Reading the DUF4176 Surface: A Nanobody, One Variant at a Time

The target is a DUF4176 domain-containing protein from Eubacteriales.

Target sequence: MVMNKKIEQLLPIGTVVRIKGAKKRIMIHGIMIKIGDTNYDYAGVLYPEGLLGTESQIAFQAEDIDKIDFIGFIDAERQAFIAEQVIKQESEESNE

Starting nanobody: EVQLVESGGGLVQAGGSLRLSCAASGSDFALYEYRWYRQAPGKQRELVASISISGRTNYVDSVKGRFTISRDNAENTLYLQMNSLKPEDTAVYYCWDARIGRGGTPYWGQGTQVTVSS

The predicted pose of the binder on its target:
Amino acid sequence: MVMNKKIEQLLPIGTVVRIKGAKKRIMIHGIMIKIGDTNYDYAGVLYPEGLLGTESQIAFQAEDIDKIDFIGFIDAERQAFIAEQVIKQESEESNE
Amino acid sequence: EVQLVESGGGLVQAGGSLRLSCAASGSDFALYEYRWYRQAPGKQRELVASISISGRTNYVDSVKGRFTISRDNAENTLYLQMNSLKPEDTAVYYCWDARIGRGGTPYWGQGTQVTVSS
């Protein structure tokens, strides 16, 4: 079985990151986001504001990240979810 | 509320240049990915160029070396510098904001027409 390294390398939700050239930090609240025909590694909200009543969510790629200030919670449940997503993606890429 | 307004289109001879602008309302302009799309008559809208939240740029192969996407955070404005224009560049050009808007869809501008005569 060939694991999908991109999915395996995704940061957990709750992670707080700094973006190259930006002043505000972002907390990741979503992964593997599709907008139109584009796949994004992450979606997030401004830190510390979060998702207030007037919402804007920010989609971005791992390559945009400059620094990680805090890594979100990782437990067996999260790791099982990631493993399942890798298997699902490999199944979808198979030629049958 | 986010509004995107394109300008700078027009009629130009092949080989000429145009600079498109997209004025974005609201704060935090620098936090979002922006794109230029174009749609020629009878064709589907296609990506032309993008600039990520960190300033990374990408271009469709047909415009590489001729078009440059940029932004000016002080003026909340996205630009597309188009050089060495060809008749196949004729299209309506749209700016696009990757913000997940109200209702879960991205924001689009109304478009500006670019016509390149041979």
């Amino acid at each position: 079985m060939v694991m999908n390294k991109k999915i395996e390398q995704l940061l957990p939700i709750g992670t707080v990151v700094r973006i190259k050239g930006a002043k505000k930090r972002i907390m990741i609240h979503g992964i593997m986001i599709k907008i139109g025909d584009t796949n994004y590694d992450y979606a997030g909200v401004l830190y510390p504001e979060g998702l207030l009543g007037t919402e804007s969510q920010i989609a971005f790629q791992a390559e945009d990240i400059d620094k990680i200030d805090f890594i979100g919670f990782i437990d067996a449940e999260r790791q099982a979810f990631i493993a399942e997503q890798v298997i699902k993606q490999e199944s979808e890429e198979s030629n049958e | 509320e986010v509004q995107l307004v394109e300008s700078g289109g027009g009629l130009v001879q092949a080989g000429g240049s145009l600079r498109l602008s997209c004025a974005a309302s609201g704060s935090d302009f620098a936090l979002y990915e922006y794109r230029w799309y174009r749609q020629a008559p009878g064709k589907q809208r296609e990506l032309v160029a993008s600039i990520s939240i960190s300033g990374r740029t990408n271009y469709v192969d047909s415009v590489k070396g001729r078009f440059t996407i940029s932004r000016d955070n002080a003026e909340n404005t996205l630009y597309l510098q188009m050089n060495s224009l060809k008749p196949e560049d004729t299209a309506v050009y749209y700016c696009w904001d990757a913000r997940i808007g109200r209702g879960g869809t991205p924001y689009w501008g109304q478009g500006t027409q670019v016509t390149v005569s041979s």

Nobody has measured affinity for any of these designs: the structures and the binding outcomes alike are computed, so treat each verdict as a prediction.

1. The first variant is Arg56Tyr/Ala98Tyr, made on the starting nanobody. Arg56, in CDR2, lies against the target's Glu63 and forms a salt bridge with its Asp64. Ala98, in CDR3, only grazes the target's Ile35 and Tyr40. The Arg56Tyr/Ala98Tyr mutant should bind the target less avidly than the starting design, so the starting design remains the current lead. In the model, Tyr56 still rests on Glu63 and picks up a hydrogen bond to the target's Lys20, while Tyr98 now packs against Ile35. The likely cost is the lost charge pairing with Asp64, although the two mutations arrive together and can't be judged separately.

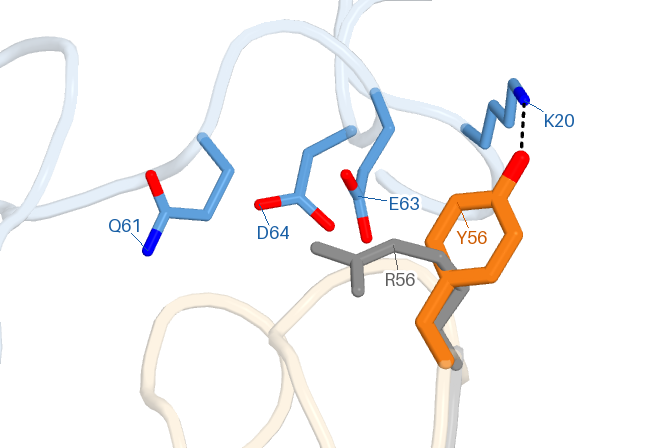
Close-up of Arg56Tyr, with the old side chain in gray, the new one in orange, and the target's Lys20, Gln61, Glu63 and Asp64 in blue. Dashes in these pictures mark polar contacts in a single prediction; some don't hold up in repeat predictions, and the text doesn't count them.

2. Next, still on the starting nanobody, comes Leu31Tyr/Ala98Leu. Leu31, in CDR1, packs on the target's Leu46 and little else. Ala98 we have just met, a small side chain near Ile35 and Tyr40. For binding to the target, Leu31Tyr/Ala98Leu is predicted to be beneficial, and this variant becomes the current lead. Tyr31 now covers the target's Ala22, Lys24, Leu46 and Ile58, and its side chain hydrogen-bonds to the backbone of Lys24. Leu98 packs properly on Ile35 and Tyr40. A plausible reading is that both larger side chains bury more greasy surface, but the pair doesn't tell us how the gain is shared.

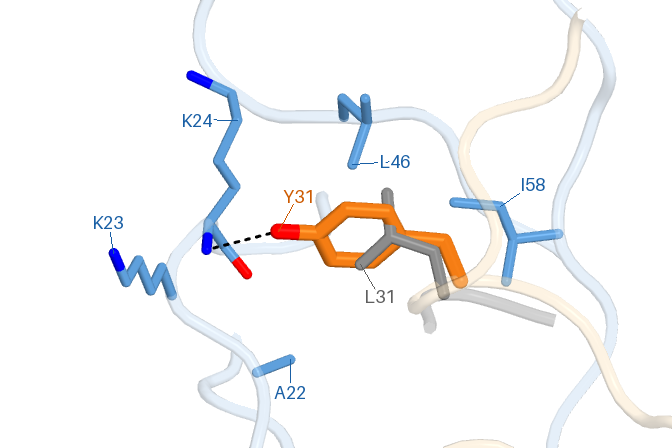
Close-up of Leu31Tyr, drawn with the target's Ala22, Lys23, Lys24, Leu46 and Ile58.

3. On that new lead we try Tyr31Asp/Ile100Leu. Tyr31 has the contacts just described. Ile100, in CDR3, sits in a greasy patch made by the target's Ile35, Ile58 and Ala59, with Gln57 alongside. Tyr31Asp/Ile100Leu on the target: probable impairment, and a large one, so the lead stands. Asp31 hydrogen-bonds to the backbones of Lys23 and Lys24 but no longer touches Ala22 or Ile58. Leu100 stays well packed, even reaching the target's Ile33 and Ala43. Elsewhere, the binder's Arg35 loses its hydrogen bond to Thr38. Perhaps the small, charged aspartate covers too little of the greasy surface, though again two mutations share the blame.

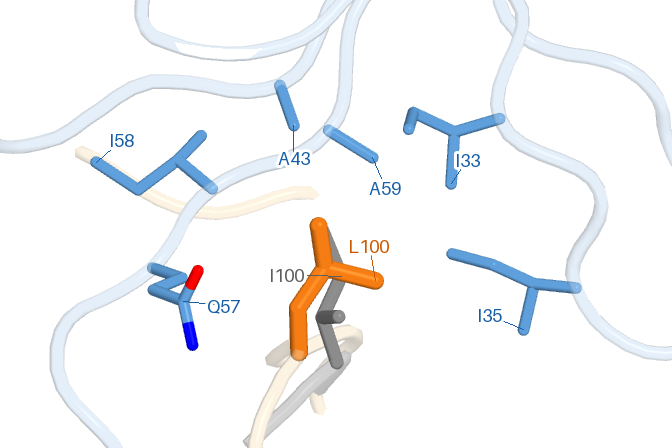
Close-up of Ile100Leu, drawn with the target's Ile33, Ile35, Ala43, Gln57, Ile58 and Ala59.

4. Now Tyr31Lys/Leu98Ile. Tyr31 spans Ala22, Lys24, Leu46 and Ile58 and holds the backbone of Lys24; Leu98 packs on Ile35 and Tyr40. The Tyr31Lys/Leu98Ile mutant should bind the target about as well as the current lead does, and it is not carried forward. Lys31 keeps Leu46 and Ile58 but gives up Ala22, Lys24 and the hydrogen bond. Ile98 touches the same two residues as leucine did. Meanwhile the binder's Arg99 forms a salt bridge with the target's Glu55, which may offset what is lost at position 31. That is a guess; the contacts alone don't settle why the result is level.

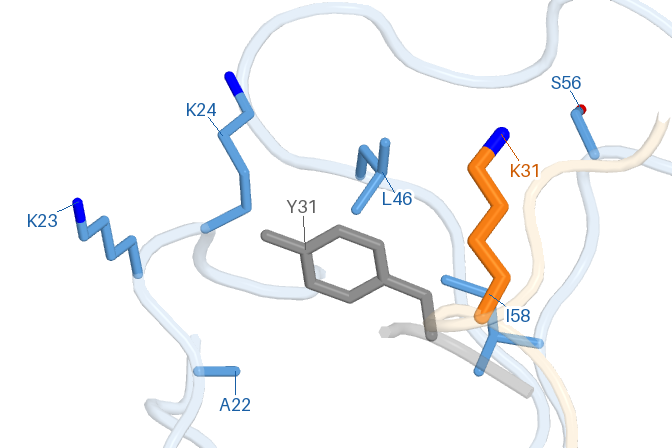
Close-up of Tyr31Lys, drawn with the target's Ala22, Lys23, Lys24, Leu46, Ser56 and Ile58.

5. The next variant is Tyr32Lys/Ser54Asp. Tyr32, in CDR1, merely brushes the target's Ser56 and Gln57. Ser54, in CDR2, is busier: it nestles against Lys20 and Asp64 and hydrogen-bonds to Asp64. For binding to the target, Tyr32Lys/Ser54Asp is predicted to be harmful, severely so, and the lead is unchanged. The model can't place either new residue with confidence, so there are no contacts to read. One reasonable suspicion is that Asp54 brings a negative charge up to the target's own Asp64, but Tyr32Lys could also contribute.

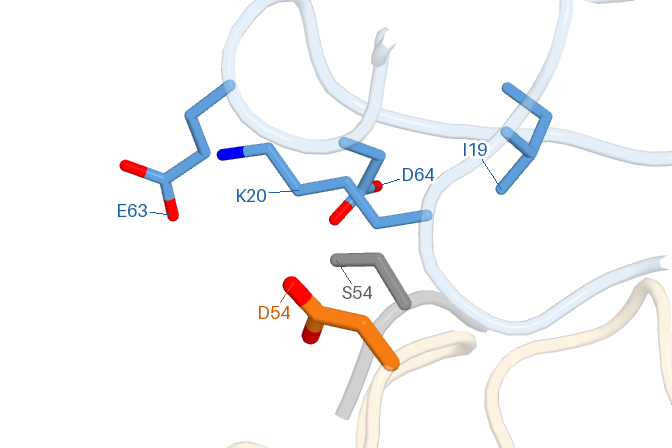
Close-up of Ser54Asp, drawn with the target's Ile19, Lys20, Glu63 and Asp64.

6. Here is a single mutation, Tyr31Leu, which puts the starting residue back at position 31 while Leu98 stays. Remember what Tyr31 does: four packing partners, plus the hydrogen bond to the backbone of Lys24. Tyr31Leu on the target: probable impairment, and the lead holds. Leu31 still packs on Leu46 and Ile58, but Ala22, Lys24 and the hydrogen bond are gone. Leucine is greasy enough for this spot, but it is smaller and has no polar group to offer. This also isolates something: with Leu98 in place, tyrosine at 31 is predicted to earn its keep.

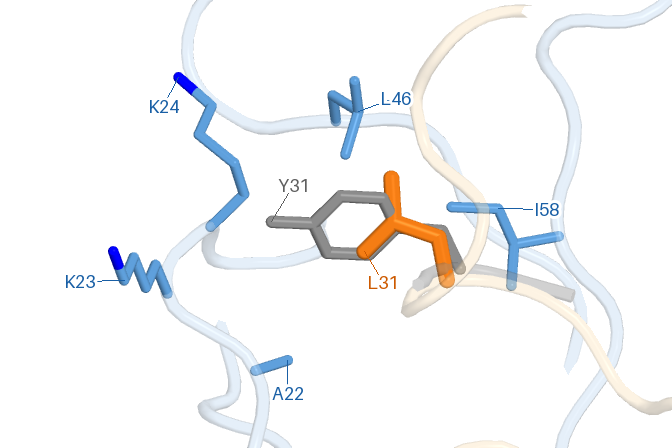
Close-up of Tyr31Leu, drawn with the target's Ala22, Lys23, Lys24, Leu46 and Ile58.

7. A finer test at the same position is Tyr31Phe, which keeps the aromatic ring and removes only the hydroxyl. That hydroxyl is what allows Tyr31 to hydrogen-bond to the backbone of Lys24. The Tyr31Phe mutant should bind the target less avidly than the current lead, by prediction, and is set aside. Phe31 still packs on Lys24, Leu46 and Ile58, and the binder's Ile53 even gains contact with Ile58. What disappears is the packing on Ala22 and the hydrogen bond. The inference is that the ring alone is not enough, and that the polar tip matters too.

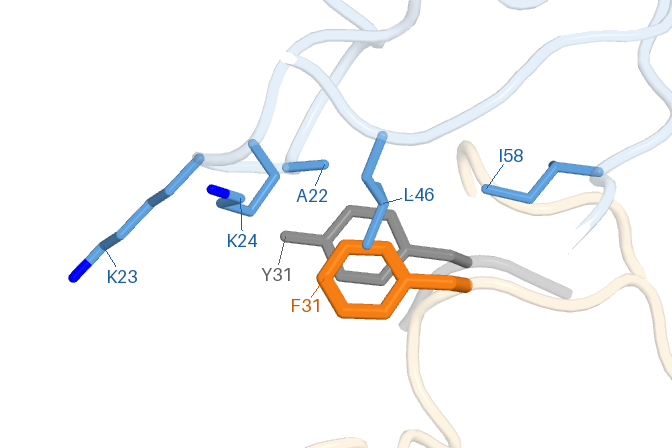
Close-up of Tyr31Phe, drawn with the target's Ala22, Lys23, Lys24, Leu46 and Ile58.

8. Back to CDR2 with Ser54Leu, alone this time. Ser54 touches the target's Lys20 and Asp64 and hydrogen-bonds to the latter. For binding to the target, Ser54Leu is predicted to be harmful, by a wide margin, and the lead stays put. Leu54 has no reliable placement in the model. Leucine is bulkier than serine and can't make a side-chain hydrogen bond, so it is probably a poor neighbor for a charged aspartate.

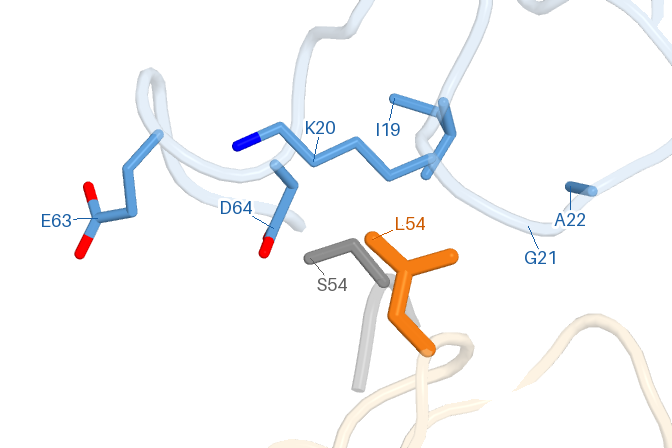
Close-up of Ser54Leu, drawn with the target's Ile19, Lys20, Gly21, Ala22, Glu63 and Asp64.

9. Arg56Lys is a gentle-looking swap, positive for positive. In the current lead, Arg56 packs on the target's Gln61 and Glu63 and forms the salt bridge with Asp64. Arg56Lys on the target: probable impairment, so arginine stays. Lys56 keeps its packing on Glu63, but the contact with Gln61 and the salt bridge are both missing from the model. It seems that a positive charge alone doesn't do the job; arginine's larger head group, with more ways to hydrogen-bond, may suit this acidic corner better.

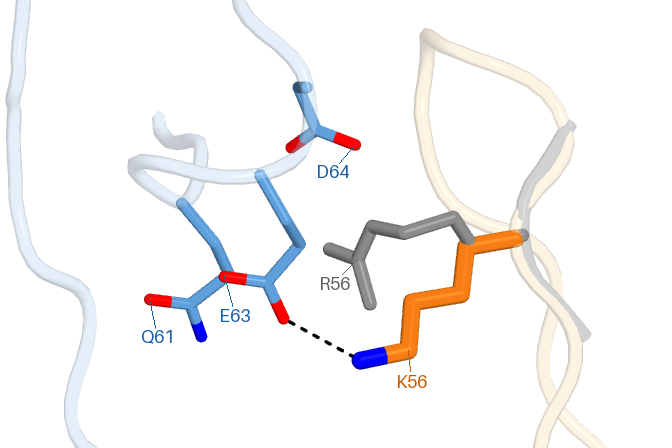
Close-up of Arg56Lys, drawn with the target's Gln61, Glu63 and Asp64.

10. Next is Ile53Val/Ile100Glu. Ile53, in CDR2, packs on the target's Ile19 and Asp64. Ile100 sits among Ile35, Gln57, Ile58 and Ala59. The Ile53Val/Ile100Glu mutant should bind the target less avidly than the current lead, again by prediction, and goes no further. Val53 keeps both of its contacts. Glu100 has no lasting contact at all, while the binder's Arg102 moves in on Gln57 and hydrogen-bonds to its backbone. The contacts point toward Glu100, a charged residue in a largely greasy patch, but no variant here tests it alone.

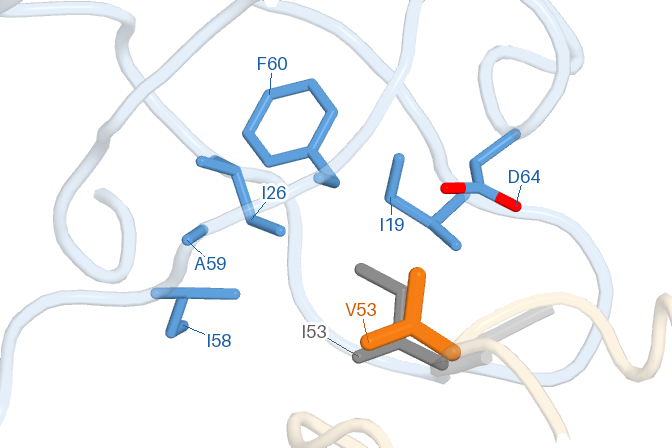
Close-up of Ile53Val, drawn with the target's Ile19, Ile26, Ile58, Ala59, Phe60 and Asp64.

11. Now Arg35Asn, in CDR1. Arg35 reaches the target's Thr38 and Tyr40 and hydrogen-bonds to both. For binding to the target, Arg35Asn is predicted to be harmful, and the lead is retained. Asn35 makes no steady contact with the target. The binder's Arg99 gains a hydrogen bond to the backbone of Glu55, evidently without making up the difference. Asparagine is polar too, but much shorter, so it probably just can't reach.

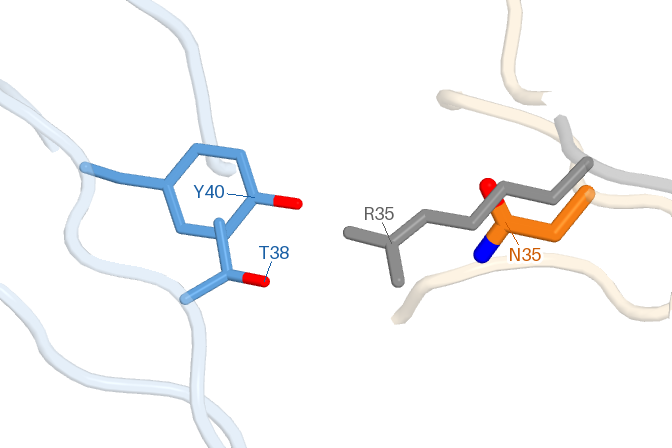
Close-up of Arg35Asn, drawn with the target's Thr38 and Tyr40.

12. The next pair is Ser54Lys/Ile100Phe. Ser54 has its hydrogen bond to Asp64 and its packing on Lys20; Ile100 fills its place by Ile35, Gln57, Ile58 and Ala59. Ser54Lys/Ile100Phe on the target: probable impairment, on a large scale, and the lead survives. Neither new side chain is placed confidently. On charge alone, Lys54 might have paired with Asp64, but it would also sit near the target's Lys20. Both replacements are bulkier than what they replace, so crowding is a fair guess, with no way to say which matters more.

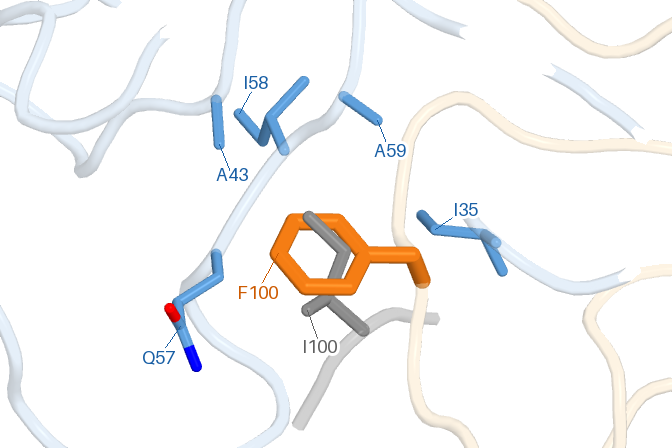
Close-up of Ile100Phe, drawn with the target's Ile35, Ala43, Gln57, Ile58 and Ala59.

13. Ile53Phe comes by itself. Ile53 packs on Ile19 and Asp64, as we have seen. The Ile53Phe mutant should bind the target far less avidly than the current lead, according to the prediction, and is dropped. No trustworthy position emerges for Phe53. Phenylalanine is as greasy as isoleucine but larger, so size is the likelier problem.

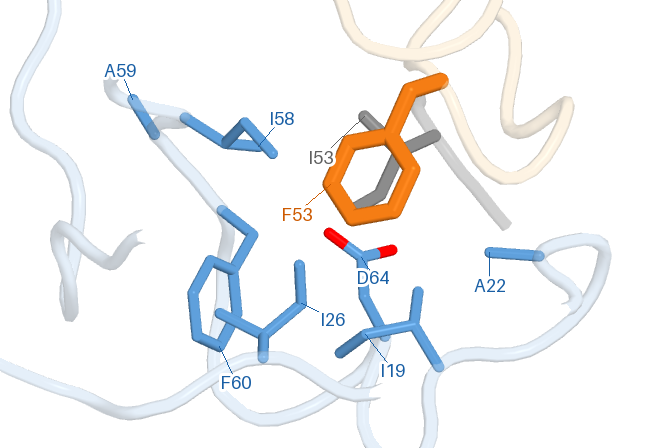
Close-up of Ile53Phe, drawn with the target's Ile19, Ala22, Ile26, Ile58, Ala59, Phe60 and Asp64.

14. Tyr31Phe returns with a partner, as Tyr31Phe/Ile100Leu. The old residues are familiar: Tyr31 with its hydrogen bond to the backbone of Lys24, and Ile100 in its patch of four target residues. For binding to the target, Tyr31Phe/Ile100Leu is predicted to be harmful, and the lead remains. Leu100 keeps all four of isoleucine's contacts. Phe31 again lacks the hydrogen bond and the touch on Ala22. That agrees with Tyr31Phe being unfavorable alone; what Ile100Leu adds or subtracts stays unknown.

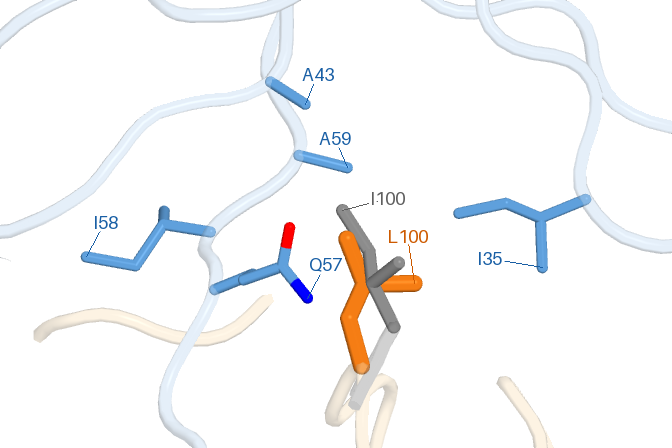
Close-up of Ile100Leu, drawn with the target's Ile35, Ala43, Gln57, Ile58 and Ala59.

15. Aspartate also returns, in Tyr31Asp/Leu98Phe. Tyr31 is the anchor on Ala22, Lys24, Leu46 and Ile58, and Leu98 packs on Ile35 and Tyr40. Tyr31Asp/Leu98Phe on the target: probable impairment, with the lead unmoved. Phe98 meets the same two residues as leucine. Asp31 hydrogen-bonds to the backbones of Lys23 and Lys24 and packs on both, but leaves Ala22, Leu46 and Ile58. Some neighbors shift: the binder's Tyr32 now packs on Ile58, while Arg35 loses Thr38. As before, the polar gains probably don't repay the lost greasy contact.

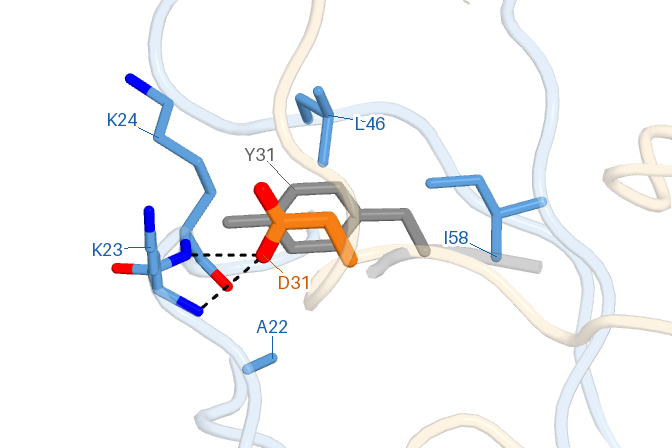
Close-up of Tyr31Asp, drawn with the target's Ala22, Lys23, Lys24, Leu46 and Ile58.

16. Ser54Thr is about as small a change as position 54 allows: the hydroxyl stays and one methyl is added. Ser54 uses that spot to pack on Lys20 and Asp64 and to hydrogen-bond to Asp64. The Ser54Thr mutant should bind the target far less avidly than the current lead, the prediction says, so serine stays. Yet Thr54 keeps every one of those contacts. Nearby, the binder's Ser52 loses its own hydrogen bond to Asp64, and Arg56 forms a salt bridge with Glu63. The extra methyl may disturb a tight spot, but the contacts don't really explain so large a drop.

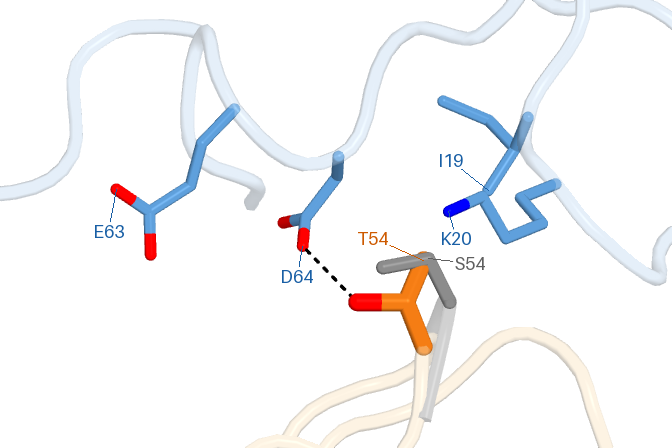
Close-up of Ser54Thr, drawn with the target's Ile19, Lys20, Glu63 and Asp64.

17. Last, Tyr32His in CDR1. Tyr32 does no more than brush Ser56 and Gln57. For binding to the target, Tyr32His is predicted to be beneficial, and it becomes the current lead. His32 itself hardly contacts the target, just skimming Glu55 and Gln57. The binder's Tyr107 now packs on Glu55, but Arg35 loses its hydrogen bond to Tyr40 and Ser54 its packing on Lys20. On paper that is no clear gain, so the contacts leave the reason open.

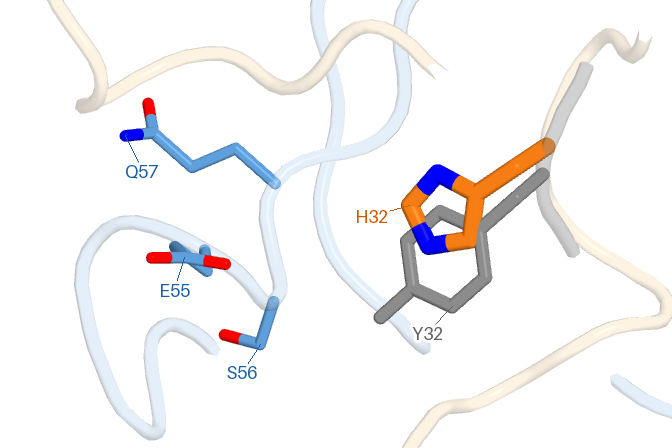
Close-up of Tyr32His, drawn with the target's Glu55, Ser56 and Gln57.

That last variant is the overall best: the starting nanobody with Leu31Tyr, Tyr32His and Ala98Leu, predicted to bind far better than the start.

Final design: EVQLVESGGGLVQAGGSLRLSCAASGSDFAYHEYRWYRQAPGKQRELVASISISGRTNYVDSVKGRFTISRDNAENTLYLQMNSLKPEDTAVYYCWDLRIGRGGTPYWGQGTQVTVSS

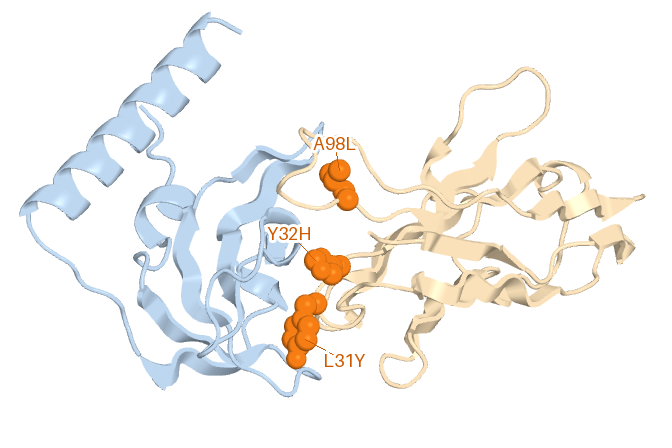
The whole final complex, with the target in pale blue, the binder in pale orange, and the side chains that differ from the start as orange spheres.

So what does this target want from a binder? The predictions favor tyrosine at position 31, where a broad ring meets Ala22, Leu46 and Ile58 and a hydroxyl can reach the backbone of Lys24. Leucine and phenylalanine each fall short there on their own; aspartate does poorly in both of its pairs, and lysine only draws level, in company with Leu98Ile.

At the acidic end, around Glu63 and Asp64, they favor keeping Ser54 small and Arg56 as arginine. Every replacement tried at 54 comes out far worse, two of them alone, even the modest threonine. Lysine isn't an adequate stand-in for Arg56. Between them, position 53 wants a greasy side chain no bigger than isoleucine; phenylalanine looks too large, and valine is untested alone.

Arg35 needs its length and its hydrogen bonds to the strand residues Thr38 and Tyr40. In CDR3, positions 98 and 100 face greasy surface around Ile35, so greasy side chains are the sensible choice, and a charge at 100 looks risky. Those CDR3 lessons are softer, because every mutation there came with another. Histidine at 32 is favored too, for reasons the model doesn't show.